Side-chain edits in a minibinder directed at a mycobacterial glycosyltransferase

The target was a Mycobacterium glycosyltransferase, or possibly one domain of it, with the sequence: MTISMVPPAAALNPMAARSLVGLAGLPTILATGPFDDQADAEQLAAAFATVRSRCRAQLVLLGAGEYRTIVVRRSLAQGVGTSVHVIRDLTEDRWPYLIAAADVVVPNHTAEHTTLLDVLGAGRPVVAQADPTTVRLVVPASAGLIYRPGDVSGMAAALLRLLTTPSLRHGMGCRARTVARKYHLQRMAV

The starting design was a 64-residue minibinder: MTEEEFEEKYEKFVEFLKKLLEKGLSTKEDLAELLYEFIMGSDRPIDPDSPASKKLRKIFFKDE

In silico complex, binder last:
């Protein structure tokens, strides 16, 4: 699925989008798959549990991957499993509403950069693991926050900051849209 | 290191990036790679509201 054609649904109020996709009216973290790395799955679960100690957030796991169940199991063991939602089957008509429901997106750092650009184009800030691509697209534009691989506390702090600071979140979302548009135009000018 | 010490180091690093670009010695892609190496060598996170981060945005997006 390509997200380069994000429809007007991305302009939906997050609360309205959550209602449409069956999510609670809570601050929402959207983690996109595939969930194909055990350490990343364990890090996400640990970070979410830390977030939950200070914020009534929900976590949406979008996509497939053999380690998605690790996130669910660890979250259950830590008493926050009922706040984790799994969306296994992604259809093109659901993707825009799931993005619109999110306050912050945690992209799979190994995904193609076009997937990261599609998330940014929807105007949602990211919390992304540091690698050359995520740093290049996210840090100069201030389109999100970066954490180092394995830094559970840094990941949780980044999520909490975006979930609890609406002005920062909205400003980063606007910058995310701007940087994604810029790279889209550069591709079209070829 | 302390938060204050990190922010000073970060600001000096961003000034270094600015000089490289102004002198035509690097591209924005090269500067982004240097930024990645700086982040990976640091034990503190980038603060998007810091003066250095605001300067970094101007360096990459000055004409916007």
């Amino acid at each position: 699925m390509t997200i380069s054609m994000v429809p007007p649904a991305a302009a939906l109020n997050p609360m309205a989008a959550r209602s449409l996709v069956g999510l609670a009216g809570l601050p929402t973290i959207l983690a996109t798959g595939p969930f194909d790395d055990q350490a990343d799955a364990e890090q996400l679960a640990a970070a979410f549990a830390t977030v939950r100690s200070r914020c009534r957030a929900q976590l949406v796991l979008l996509g497939a991957g053999e380690y998605r169940t690790i996130v669910v199991r660890r979250s259950l063991a830590q008493g926050v499993g009922t706040s984790v939602h799994v969306i296994r089957d992604l259809t093109e008509d659901r993707w825009p509403y799931l993005i619109a429901a999110a306050d912050v997106v945690v992209p799979n750092h190994t995904a193609e950069h076009t997937t990261l650009l599609d998330v940014l184009g929807a105007g949602r800030p990211v919390v992304a693991q540091a690698d050359p691509t995520t740093v290049r697209l996210v840090v100069p534009a201030s389109a999100g926050l970066i954490y180092r691989p394995g830094d559970v506390s840094g990941m949780a702090a980044a999520l909490l900051r975006l979930l609890t600071t609406p002005s920062l979140r909205h400003g980063m979302g606007c910058r995310a849209r701007t940087v994604a548009r810029k790279y889209h135009l550069q591709r079209m000018a070829v | 290191m302390t938060e204050e010490e990190f922010e000073e180091k970060y600001e000096k690093f961003v000034e270094f990036l600015k000089k490289l670009l102004e002198k035509g010695l690097s591209t924005k892609e090269d500067l982004a790679e240097l930024l990645y190496e700086f982040i990976m060598g640091s034990d503190r996170p980038i603060d998007p509201d810091s003066p250095a981060s605001k300067k970094l945005r101007k360096i990459f997006f000055k004409d916007e």

The site combined a largely nonpolar patch on the target, around V135, V139 and P140, with a neighboring strand from L145 to Y147 and the basic residues R136, R148, R161 and K182. The binder met it with its second and third helices and the loop between them. Throughout, residues numbered up to 64 belong to the binder and those above 100 to the target. Every structure and binding outcome described here was computed, and none was measured.

The first variant, P48Y, came out behind the starting design in the prediction. The loop proline had rested against target L145, R161 and M172, whereas the tyrosine variant could not be placed reliably. A compact, rigid residue may suit this spot better than a large aromatic one.

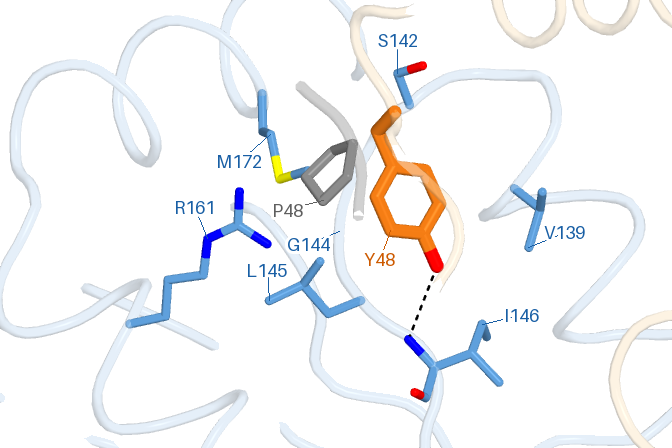
P48Y near target L145, R161 and M172, with the old side chain in gray, the new one in orange and target residues in blue. Each close-up shows one of several predicted models, with close polar atoms joined by dashes; the discussion ignores those that don't recur across predictions.

P45I left predicted affinity about where it was. The proline had made no lasting contact, and isoleucine reached from the loop to target L145 and G154, but P48 lost its contact with R161. Gain and loss may have cancelled, and the edit was not kept.

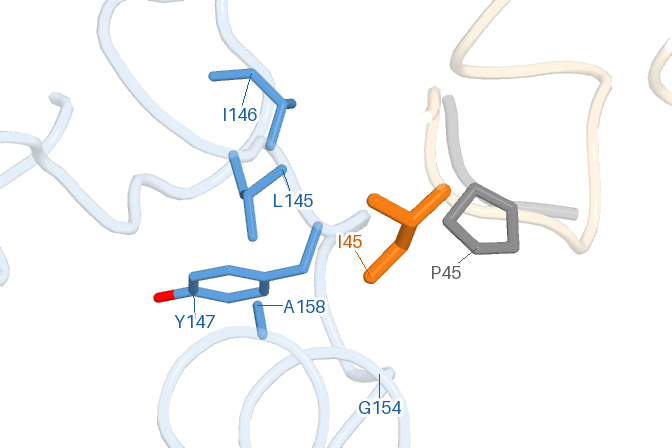
P45I beside target L145, I146, Y147 and G154.

In the second helix, I39V also made little difference to the calculation and was set aside. Valine, one carbon smaller, still touched target V135 but no longer reached V139.

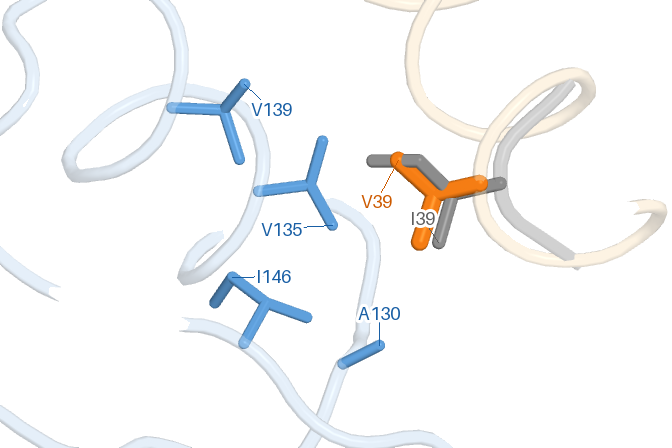
I39V with target A130, V135, V139 and I146.

The variant combining Y36K and D47Q was expected to be a far weaker binder. Y36, in the second helix, had lain against target A130, D131, P132 and V135, while D47 in the loop had formed a salt bridge with R161. With both the ring and the negative charge removed, no dependable pose emerged. Either edit could have been responsible.

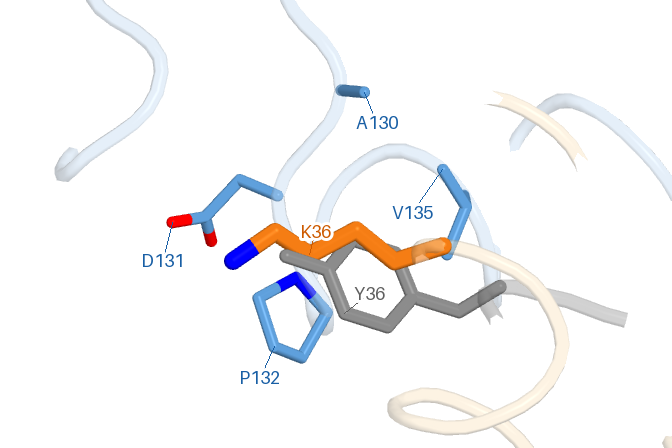
Y36K among target A130, D131, P132 and V135.

At the C terminus, E64D had no clear effect on predicted affinity and was not adopted. The shorter acid preserved the salt bridge to target K182 and also lay against that lysine.

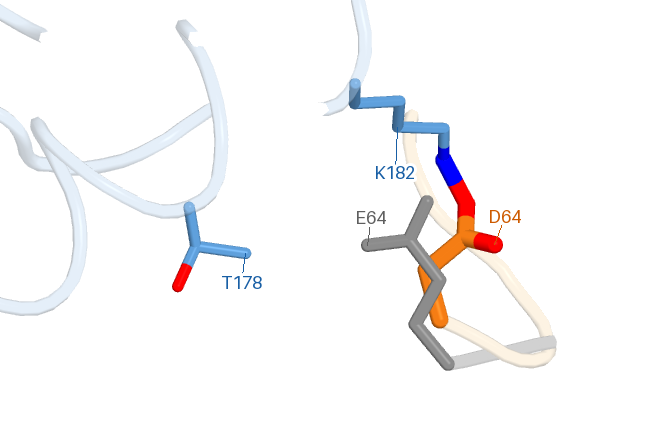
E64D near target T178 and K182.

I39F came out level with the starting design in the prediction. Phenylalanine exchanged contacts with target V135 and V139 for A130, I146, Y147 and R148, and both it and binder R44 gained backbone hydrogen bonds to R148. The wider reach brought no evident benefit, so isoleucine stayed.

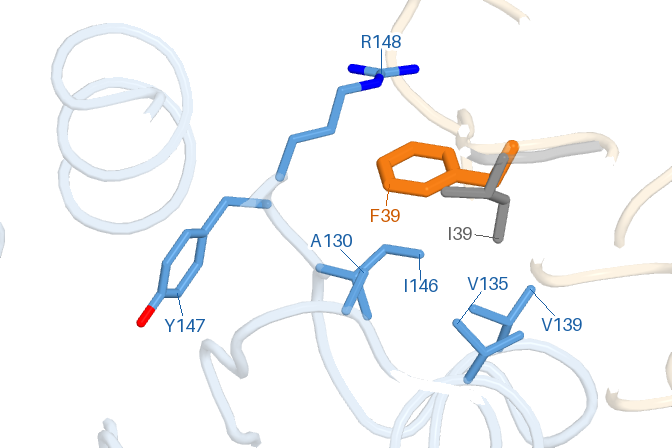
I39F with target A130, V135, V139, I146, Y147 and R148.

With R57L, in the third helix, predicted affinity fell. Arginine had contacted target A141, S142 and R175 and formed a hydrogen bond with S142. Leucine removed a positive charge close to R175, yet the binder's placement became uncertain, perhaps because this position needs a side chain capable of hydrogen bonding.

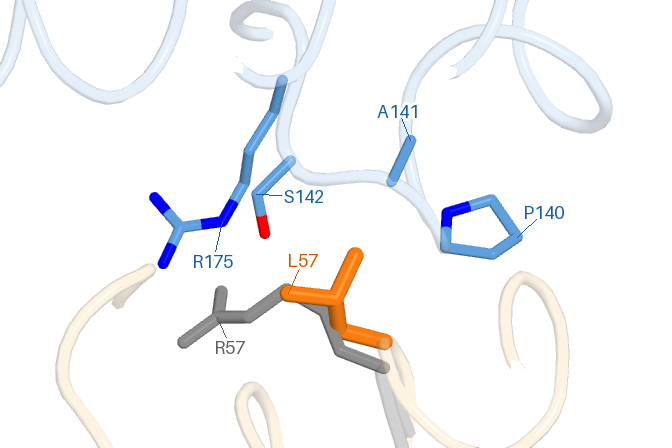
R57L, laid onto the earlier design's pose, near target A141, S142 and R175.

L35K was strongly disfavored by the calculation. The leucine had projected from the second helix onto target V135, V139 and P140, and with lysine there the binder had no well-defined position. Burying a charge against this nonpolar patch was probably too costly.

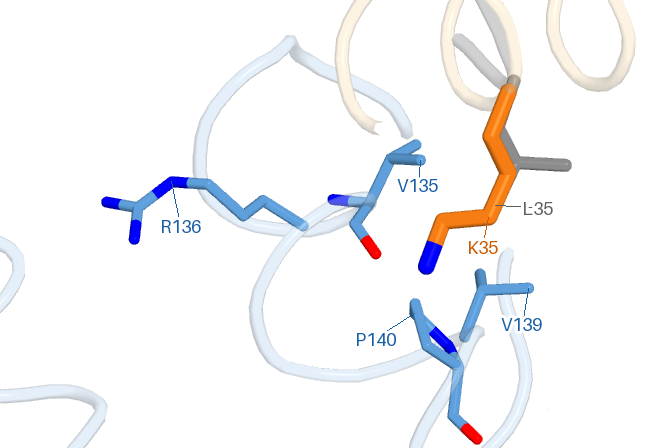
L35K, laid onto the earlier design's pose, among target V135, R136, V139 and P140.

R57H was favored by the calculation and became the best design so far. Histidine gave up the arginine's contacts and formed a hydrogen bond to the backbone of target P140. Taken with the R57L result, this suggested that relieving repulsion from R175 helped, provided that a polar link to the target remained.

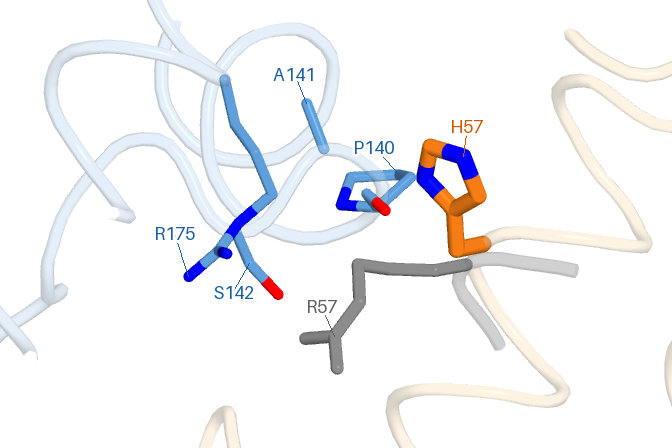
R57H near target P140, A141, S142 and R175.

When I39V was made in the design carrying H57, predicted affinity rose, and the edit was kept. Here isoleucine already touched only target V135, as did valine, so the smaller residue may have had less to lose than before. Y36 no longer reached A130, and the contacts did not explain the gain itself.

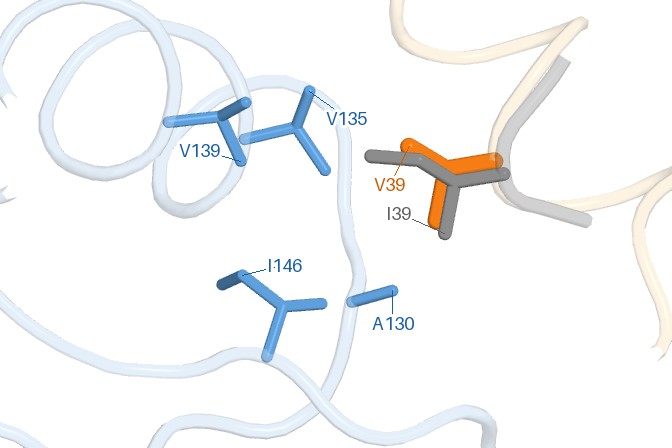
I39V beside target A130, V135, V139 and I146.

E29A and F60Q together came out far behind the best design so far in the prediction. E29, in the second helix, had formed a salt bridge with target R136, and F60, in the third, had rested on P140. Without them the binder could not be docked with confidence. Loss of the charge pair, the aromatic cover or both may have been the cause.

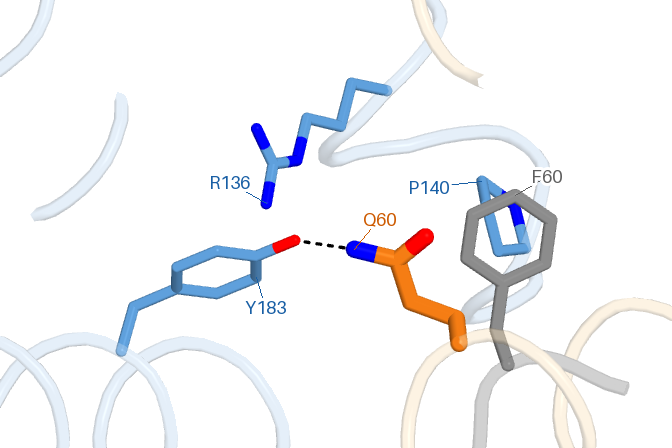
F60Q near target R136, P140 and Y183.

The A32Y variant was expected to be a stronger binder and became the best design so far. Both alanine and tyrosine, in the second helix, lay against target R136. The partner was unchanged, but the ring presumably offered a broader surface to the arginine's long side chain and flat, charged tip.

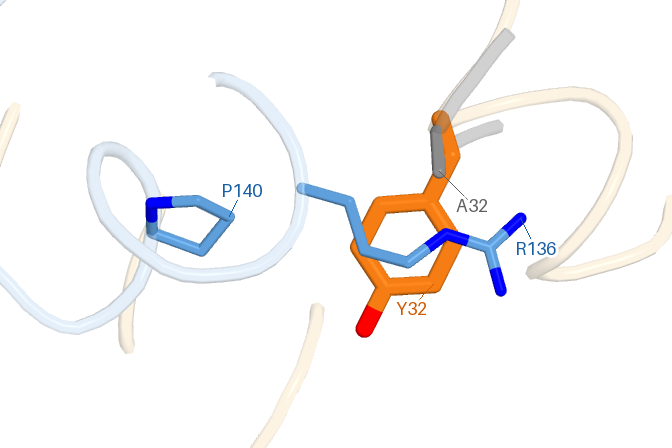
A32Y with target R136 and P140.

E64D, made in this new background, again left predicted affinity essentially unchanged and was not carried forward. Aspartate stayed against target K182 but lost the salt bridge, while binder F61 gained a contact with V179. That terminal charge pair appeared to count for little.

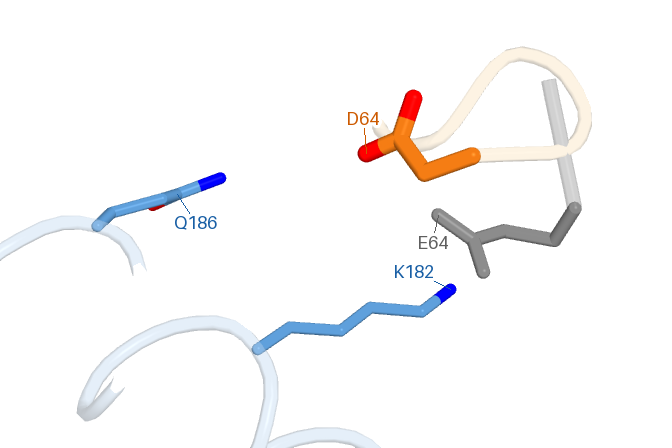
E64D near target K182 and Q186.

The loop edits D43P and P45I, made together, came out ahead in the prediction, and both were retained. Position 43 only grazed target R148 before and after, whereas I45 lay along L145, I146, Y147 and G154, where proline had found no regular partner. P48 lost its contact with R161, and E64 parted from K182. The new nonpolar contacts were a plausible source of the gain, but P45I alone had been neutral in the starting design. P43 may have shaped the loop to suit it, or the edits accepted in between may have mattered.

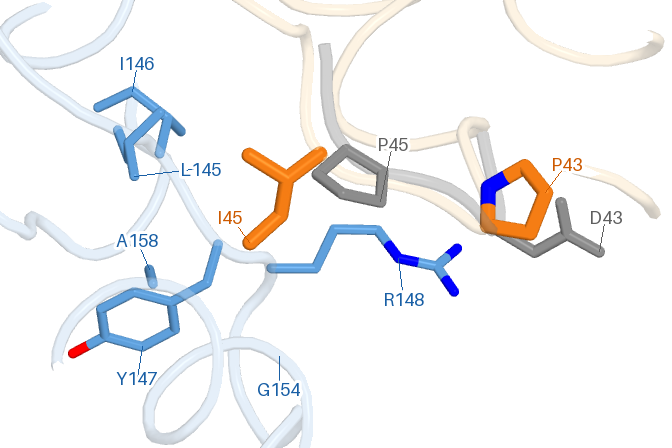
D43P and P45I beside target L145, I146, Y147, R148 and G154.

For Y32N, predicted affinity was far lower. Asparagine still touched target R136, but the salt bridge from E29 to that arginine disappeared, as did the contact of I45 with I146. A small polar amide seemed a poor substitute for the ring, which may have helped to hold R136 in place.

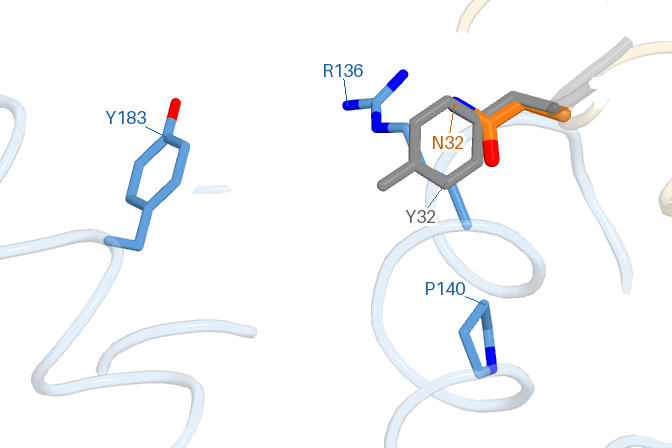
Y32N with target R136, P140 and Y183.

D49E was neither favored nor disfavored by the calculation, and aspartate stayed. It had only brushed target R161 and L168 from the loop, whereas the longer glutamate formed a salt bridge with R161 and lay against L168. E64 also regained its salt bridge with K182. These charge pairs may have been too exposed to solvent to add much.

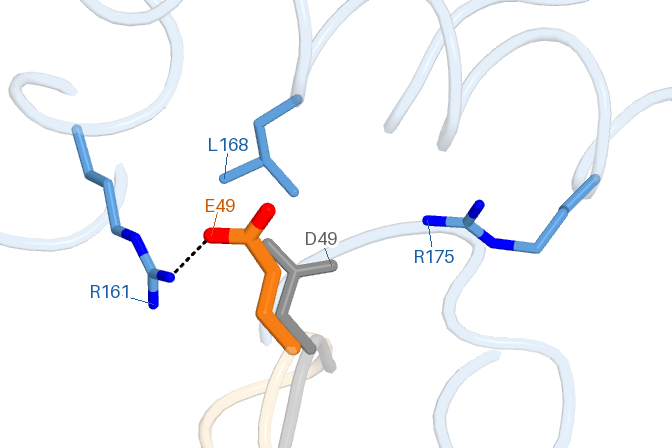
D49E near target R161, L168 and R175.

The variant carrying I45L and P48A was expected to be a weaker binder than the best design so far. Leucine kept target Y147 and G154 but traded L145 and I146 for A157 and A158. Alanine gave up the proline's contacts with L145 and M172 for a backbone hydrogen bond to S142, and binder I46 lost its contact with V139. The loop's reduced hold on the strand was a likely cause, though the two edits could not be separated.

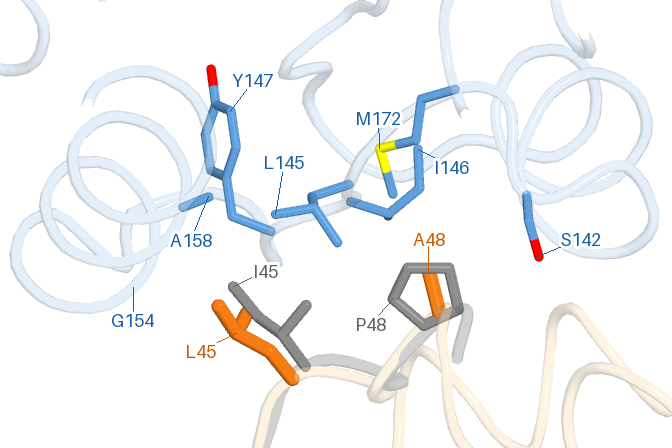
I45L and P48A among target S142, L145, I146, Y147, G154, A158 and M172.

D30E made no appreciable difference to predicted affinity and was not kept. Neither acid, at this position in the second helix, engaged the target consistently.

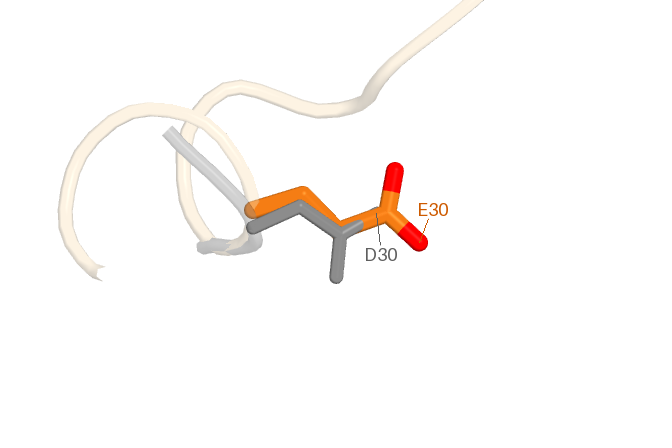
D30E, with no target residue close enough to be drawn.

The best design overall carried A32Y, I39V, D43P, P45I and R57H. Its interface was modelled with confidence, and its predicted affinity was far higher than that of the starting design. Its sequence was: MTEEEFEEKYEKFVEFLKKLLEKGLSTKEDLYELLYEFVMGSPRIIDPDSPASKKLHKIFFKDE

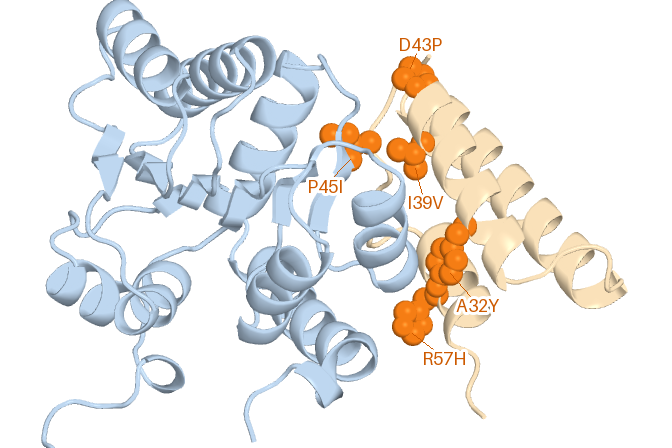
The final complex, with the target in pale blue, the binder in pale orange and the side chains that differ from the start as orange spheres.

The predictions favored a binder that covered the target's nonpolar patch at V135, V139 and P140 with aliphatic and aromatic side chains, here L35, Y36, V39, L56, F60 and F61. At position 39, valine was preferred once H57 was present, and a larger ring had added nothing to the starting design. Target R136 was best met by tyrosine at 32, with E29 supplying a salt bridge. Position 57 favored histidine, which could hydrogen bond without setting a full positive charge beside R175. In the loop, the preferred arrangement had prolines at 43 and 48, isoleucine at 45 along the target's strand, and D47 paired with R161.

The calculation disfavored a positive charge at 35, a small amide at 32, a bulky ring at 48 and leucine at 57. It also disfavored the pairs Y36K with D47Q, E29A with F60Q, and I45L with P48A, without showing which edit in each mattered. Changing the length of the acids at 30, 49 and 64 had little predicted effect.